Nanobody mutations at the interface with sulfurtransferase complex subunit TusB

Bacterial TusB target: MEKKMFIMLTKSPYGCEEGKIRISNALAGDVVVFAQDSVYAATNPPGELAELVKSKMSEGIKFYASGPDCMARGVEPKFGIKQIDYPEMVDLIMECQLSY

Starting nanobody binder, numbered sequentially along the chain: DVQLVESGGGLVQPGGSLRLSCAASGRTFSIFLSGWFRQAPGKAREFVVAIFWNGVTHDAVSLEGRFTISRDNAKNTVYLQINSLRPEDTAVYYCASLLPDPDGGYVVSNEGEYWGQGTLVTVSS

Predicted starting complex, target first:
């Protein structure tokens, strides 16, 4: 029985490969949240990352962006990525924990 | 890594109040989210209330605002204030924290979950 993963990225992947690796390893039903500086990757990702995100969305990985972090930076995510607030983030964490 | 130790549980009467503490040690300045959960005998663990690193809180709507989380960063301690206690609040209360991966600090995931051992609250009816 595989626990669903909650994965929140906090730094831009433009100088850090850890975020791309975690997205690449995600499985269907996993949740990825772009938070803090990583919201820039949800608005203007490098082409390789953009293709990876689209591919993973089609595989059933769920992507979200922190609404507060987007607002603070004056950006809006692309690819149909939904902005969420803190209550929604807690709900997602709980869903992944309870999927066991 | 962090270690979490809950305290403050005990026997209380209905209508009373109780404050639980969760003392943290280790990578405490990296904590992204701290929360309180509870588990009554034979029941699933349920969410009570959480506090984010920036001080934003979120509580379970079903608890009618009777549960309040607060944090003292100088003491690395998170508190749960429980008011207007009812017999159905009897449970083991757990503190949990969510931290970024230690290697890079760039990813926060449920692999970075840390749990205390729990403290029992009994509300006699």
């Amino acid at each position: 029985m595989e626990k669903k993963m909650f994965i929140m990225l906090t730094k831009s992947p433009y100088g850090c490969e850890e975020g791309k690796i975690r997205i690449s390893n995600a499985l269907a039903g996993d949740v990825v949240v772009f938070a803090q500086d990583s919201v820039y990757a949800a608005t203007n990702p490098p082409g390789e990352l953009a293709e990876l995100v689209k591919s993973k969305m089609s595989e059933g990985i769920k992507f979200y962006a922190s609404g507060p972090d987007c607002m603070a930076r004056g950006v809006e995510p692309k690819f149909g990525i939904k902005q969420i607030d803190y209550p929604e983030m807690v709900d997602l964490i709980m869903e992944c924990q309870l999927s066991y | 890594d962090v270690q979490l130790v809950e305290s403050g549980g005990g026997l209380v009467q209905p209508g009373g109040s109780l404050r639980l503490s969760c003392a943290a040690s280790g990578r405490t300045f990296s904590i992204f989210l701290s929360g309180w959960f509870r588990q009554a005998p034979g029941k699933a663990r349920e969410f009570v209330v959480a506090i984010f690193w920036n001080g934003v809180t979120h509580d379970a709507v079903s608890l009618e605002g009777r549960f309040t989380i607060s944090r003292d960063n100088a003491k690395n301690t998170v508190y749960l204030q429980i008011n207007s206690l009812r017999p159905e609040d009897t449970a083991v209360y757990y503190c949990a924290s969510l931290l970024p991966d230690p290697d890079g600090g760039y990813v926060v995931s449920n692999e970075g979950e840390y749990w205390g051992q729990g403290t029992l609250v009994t509300v006699s009816s």

All structures and outcomes described here are computed predictions, with no experimental measurement behind them.

(1) Y106D replaces a binder CDR3 tyrosine that lies against target K11, C16 and E18 and hydrogen-bonds through its backbone to T10. Predicted affinity increases, and this design becomes the baseline for subsequent comparison. D106 retains a backbone bond to T10 and forms a salt bridge with K11, suggesting that charge pairing suits this loop better than aromatic packing.

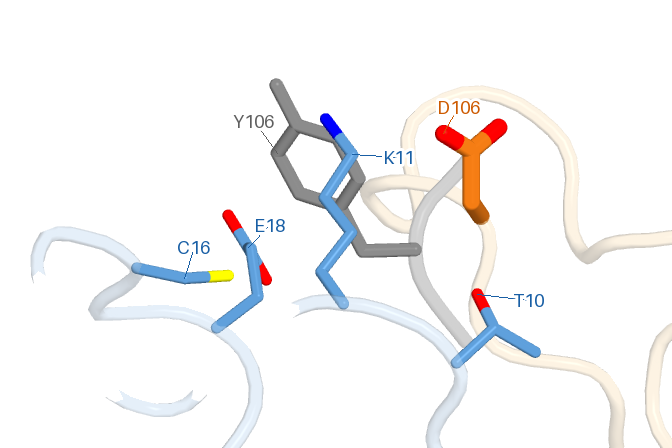
Y106D with target T10, K11, C16 and E18, showing the old side chain in gray, the new in orange and target residues in blue. The close-ups each come from a single predicted structure, whose polar contacts are dashed; the description keeps to bonds found in a majority of the models.

(2) F29S changes a CDR1 residue with no lasting target contact, and G105D a CDR3 glycine that grazes target K11 and E18. The design ranks about level with the baseline, which is retained. S29 makes no stable contact and D105 only brushes target T10, consistent with little effect.

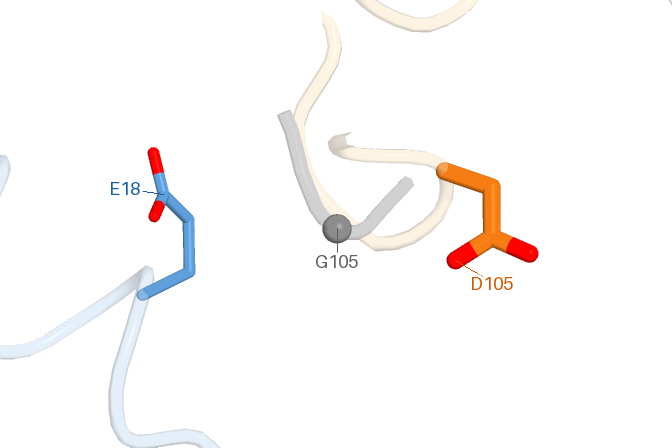
G105D with target E18.

(3) L33I, N54W, V56T and V108T span all three CDRs. Binder L33 grazes target I93, N54 hydrogen-bonds to target Y86, V56 rests on that tyrosine, and V108 packs and pairs backbones with target M8. The design ranks far lower and is discarded. I33 packs against I93, and W54 and T56 against Y86, but the binder shifts: T108 leaves M8 for target I7 and R22, and the K11 salt bridge breaks. The displacement may contribute, though no single mutation can be blamed.

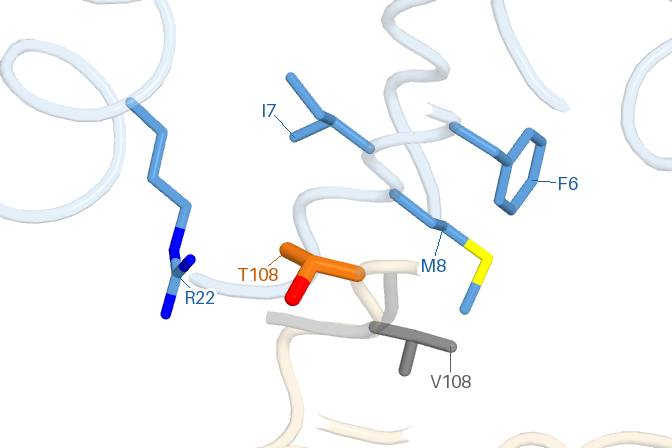
V108T with target F6, I7, M8 and R22.

(4) G105D alone replaces the glycine at the edge of target K11 and E18. Predicted affinity is essentially unchanged, and the baseline stays. D105 contacts both residues and forms a salt bridge with K11, a gain perhaps offset by desolvation or the nearby negative charge of E18.

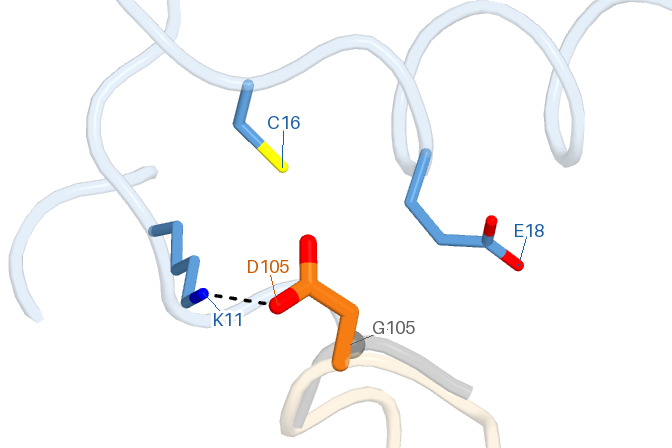
G105D with target K11, C16 and E18.

(5) G104S and V108L alter a glycine that brushes target E18 and the valine paired with target M8. The design comes out about even in the prediction and is not adopted. S104 hydrogen-bonds to target T10 and R22, while the binder shifts and L108 moves onto target I7 and R22. The new contacts may balance losses that include the M8 pairing and the salt bridge from binder D101 to R22.

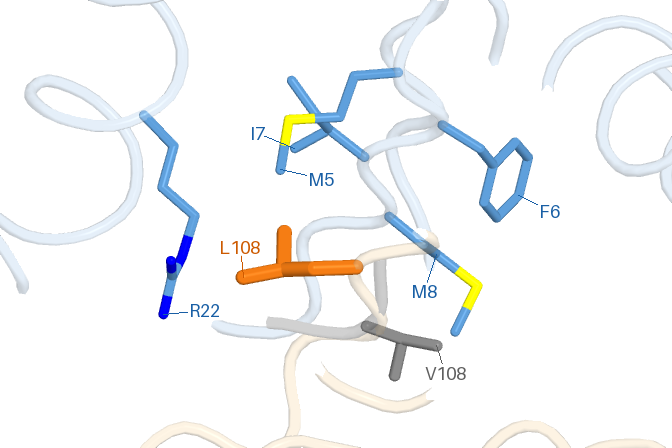
V108L with target I7, M8 and R22.

(6) V108L, at the target M8 contact, is combined with S109D, at a serine lightly touching target M5, F6, I7 and R22. The pair is expected to reduce affinity and is dropped. L108 preserves the M8 contacts, while D109 forms a salt bridge with R22 and lies against M5 and I7. Placing a carboxylate beside these hydrophobic residues may cost more than the bridge returns, although S109D is not examined alone.

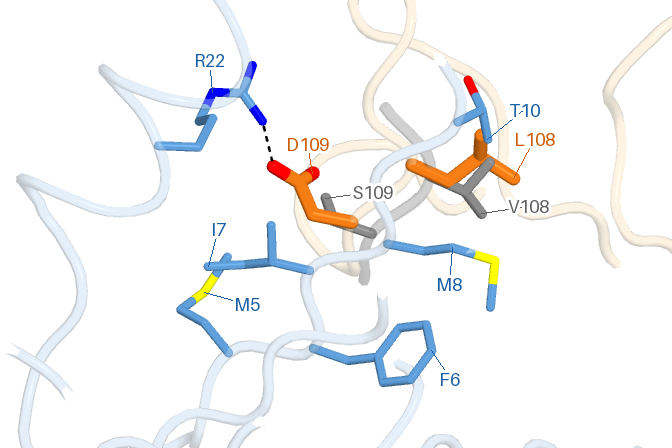
S109D and V108L with target M5, I7, M8 and R22.

(7) N54H, H58Y, L98E and G105Q alter CDR2 and CDR3. On the target, the original residues respectively hydrogen-bond to Y86, cover P87 and V90, rest on I93, and graze K11 and E18. The design comes out far behind in the prediction and is discarded. No reliable binding geometry emerges, so contacts cannot explain the result; a charge facing hydrophobic I93 is one plausible liability.

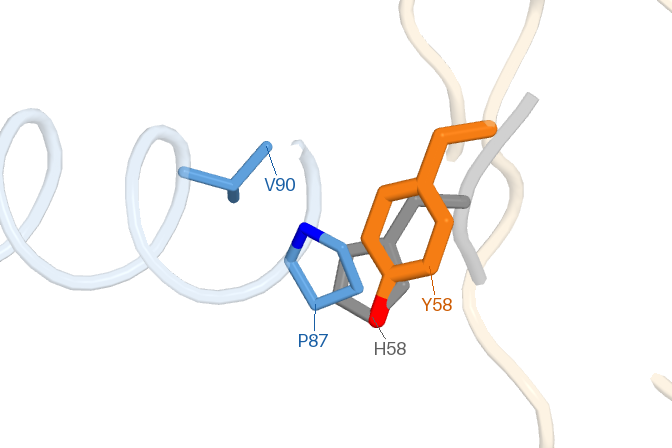
H58Y with target P87 and V90.

(8) F52L in CDR2 accompanies G105D, V107A and V108I. Binder F52 covers target Y86 and V90, G105 skims target K11 and E18, V107 contacts target L9 and R22, and V108 pairs with target M8. The design is predicted to bind more tightly, and all four mutations enter the baseline. L52 and I108 keep their predecessors' contacts, A107 rests on R22, and D105 forms a salt bridge with R22 as binder D106 loses its bridge to K11. Because G105D alone is neutral, the gain probably involves the other mutations or their combination.

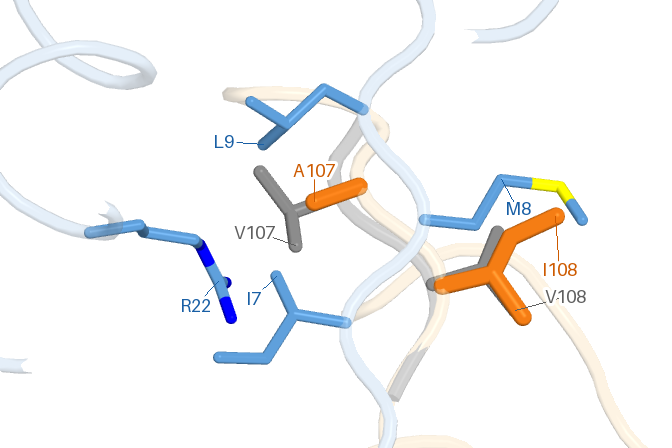
V107A and V108I with target I7, M8, L9 and R22.

(9) L52V shortens the leucine on target Y86 and V90, and N110V replaces a CDR3 asparagine currently lying against target M5 and Q97. The ranking hardly moves, and neither mutation is kept. V52 only grazes V90, V110 retains the Q97 contact, and binder N54 settles against Y86, possibly compensating for the lost packing.

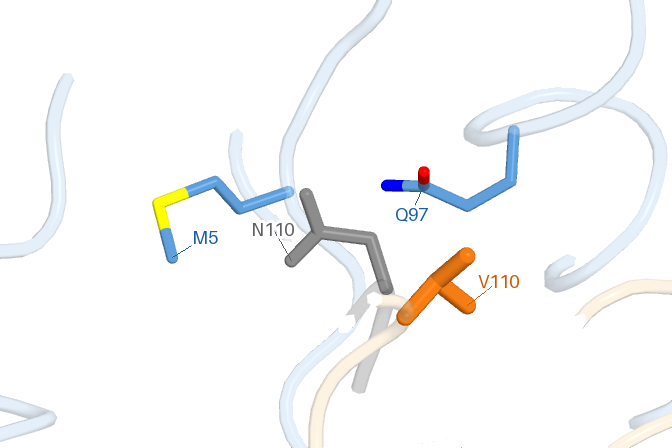
N110V with target M5 and Q97.

(10) S109T and E113T replace a CDR3 serine hydrogen-bonded to target R22 and a glutamate resting on target L98. Predicted affinity increases greatly, and both mutations join the baseline. T109 packs against target I7, and T113 hydrogen-bonds to target Q97. Elsewhere, binder R45 reaches target L98, N110 meets target F6, and D106 regains its bridge to target K11. The added methyl at 109 plausibly suits the hydrophobic strand, and a short neutral hydroxyl side chain the Q97 amide, but their contributions are not separated.

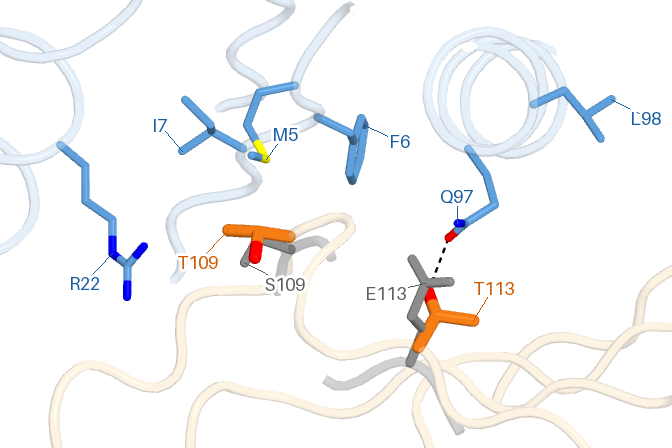
S109T and E113T with target I7, R22, Q97 and L98.

(11) L52P, V56I, H58S and N110G are introduced together. Binder L52, V56 and H58 collectively cover target Y86, P87 and V90, with H58 also hydrogen-bonding to target D91. N110 now bonds to the target backbone at K4, F6 and C96. Predicted binding is much weaker, so the baseline stands. The complex cannot be modelled with confidence. Proline may distort CDR2 and glycine may loosen CDR3, but the cause is unresolved.

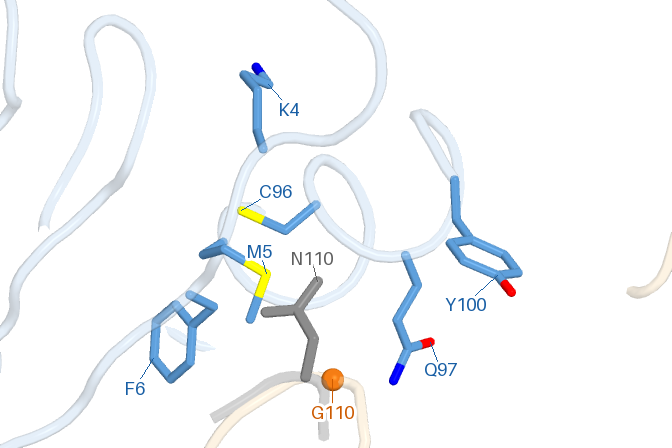
N110G with target K4, M5, F6, C96 and Y100.

(12) W53L and N54G change residues that brush target Y86, while A107Y and T109I change those on target R22 and I7, respectively. The design ranks much lower and is set aside. L53 and G54 lack stable contacts, and I109 moves to target M5 and R22. Y107 spreads across target I7, L9, E18, G19 and R22 and hydrogen-bonds to the arginine, which loses its salt bridge with binder D101. The ring may therefore displace better interactions than it adds.

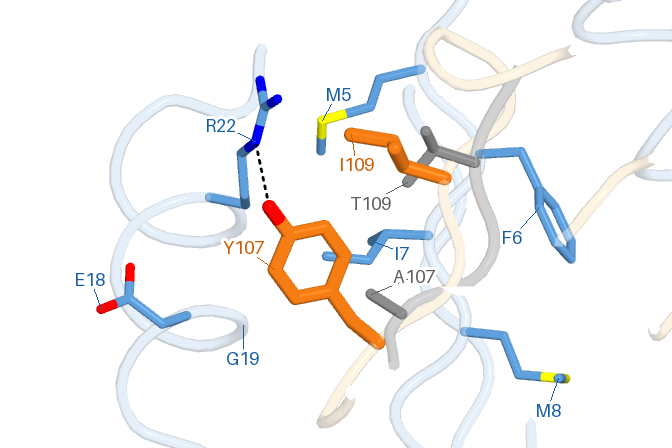
A107Y and T109I with target M5, I7, E18, G19 and R22.

(13) L33F, L52Y, D105N and N110H affect, respectively, packing on target M94, packing on target Y86 and V90, a salt bridge with target R22, and bonds to the target backbone. Together they are expected to reduce affinity sharply, and none is retained. The binder's placement is too uncertain to assign contacts; crowding by larger rings and loss of the negative charge are possible causes.

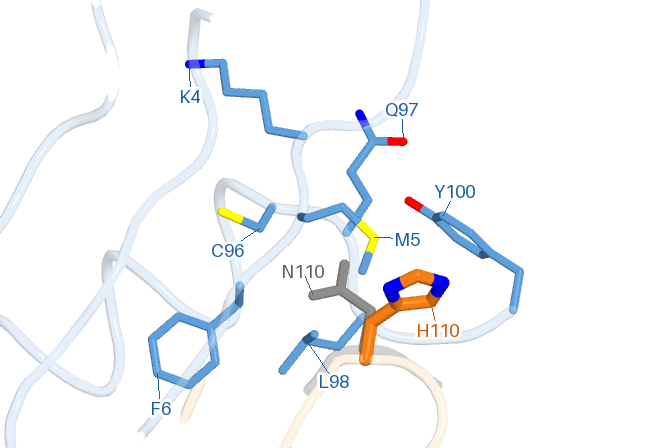
N110H with target K4, F6, C96 and Y100.

(14) I108F enlarges the residue on target M8, and T113S trims the one on target Q97. The design comes out behind in the prediction, leaving the baseline in place. F108 keeps the M8 pairing and reaches target T10, while S113 keeps its hydrogen bond but no longer packs against Q97. Binder D105 also loses its bridge to target R22. These losses probably outweigh the added aromatic contact.

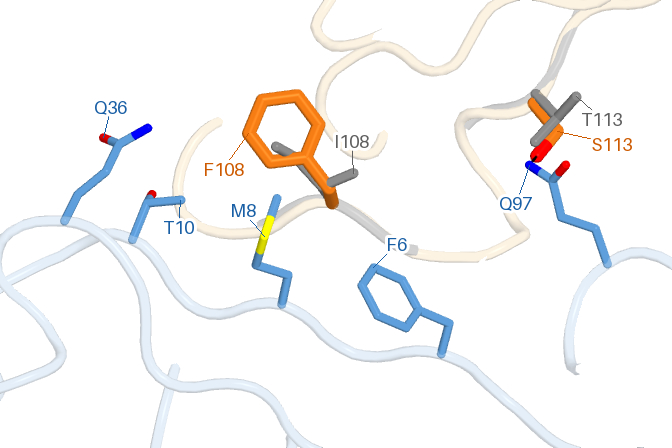
I108F and T113S with target M8, T10 and Q97.

(15) N54Y, L98Q, D105Y and T109L replace binder residues that respectively graze Y86, rest on I93, pair with R22 and contact I7 of the target. Predicted affinity decreases steeply, and the design is dropped. There is no dependable model of its contacts, although, as in design 7, a polar residue replaces the leucine facing hydrophobic I93.

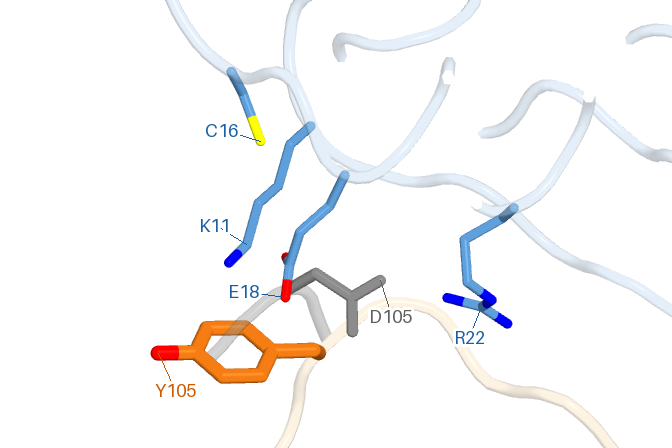
D105Y with target K11, C16, E18 and R22.

(16) I108W and T109Y put aromatic rings at the positions contacting target M8 and I7. The design is predicted to bind far more weakly and is not kept. W108 retains the M8 pairing and adds target F6 and I93, while Y109 contacts target M5, I7 and R22. However, binder F32 and L98 lose their packing on target M89 and I93, and the K11 salt bridge breaks. The bulky rings appear to gain contact at their neighbours' expense.

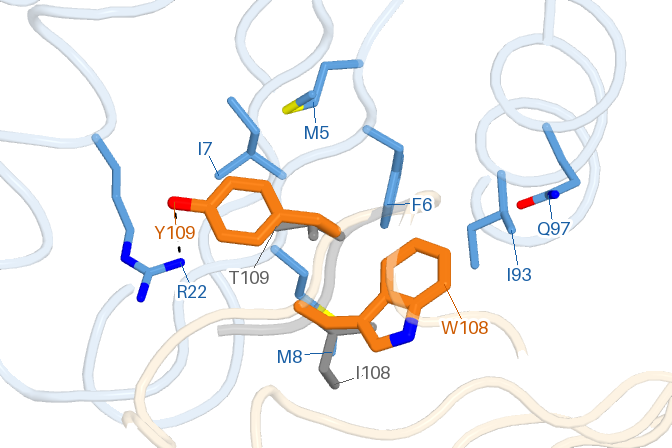
I108W and T109Y with target F6, I7, M8, R22 and I93.

Design 10 is the best overall and ranks far higher than the starting nanobody. It carries F52L, G105D, Y106D, V107A, V108I, S109T and E113T.

Final sequence: DVQLVESGGGLVQPGGSLRLSCAASGRTFSIFLSGWFRQAPGKAREFVVAILWNGVTHDAVSLEGRFTISRDNAKNTVYLQINSLRPEDTAVYYCASLLPDPDGDDAITNEGTYWGQGTLVTVSS

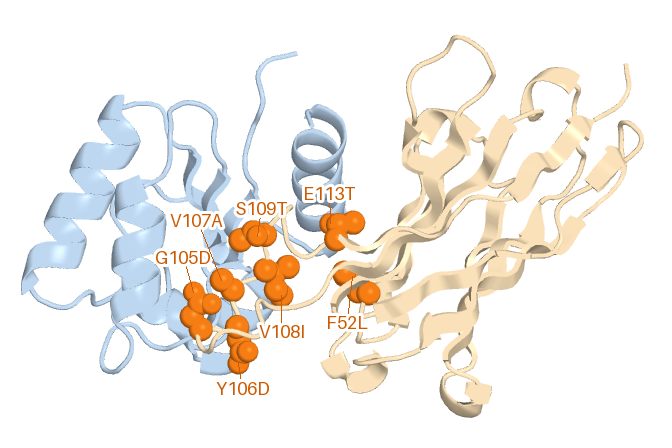
The final complex, with the target in pale blue, the binder in pale orange and side chains that differ from the start as orange spheres.

Against TusB, the predictions favor a CDR3 that pairs backbones with the target strand, binder 108 with target M8 and binder 110 with target F6. They prefer compact side chains here: alanine at 107, a medium aliphatic residue at 108 and threonine at 109, with another threonine at 113 for target Q97. Binder N110 adds hydrogen bonds, although valine is tolerated in an earlier baseline. Aspartates at 101, 105 and 106 complement target R22 and K11, but only Y106D shows a predicted benefit on its own.

The favored design also covers the target's helical surface at Y86, M89, V90, I93 and M94 with hydrophobic binder residues F32, L33, F37, F47, L52, V56 and L98, while binder H58 bonds to target D91. The predictions disfavor designs with aromatic rings at binder 107 to 109, aspartate at 109 or a polar residue at 98, though each of these trends rests on combined mutations.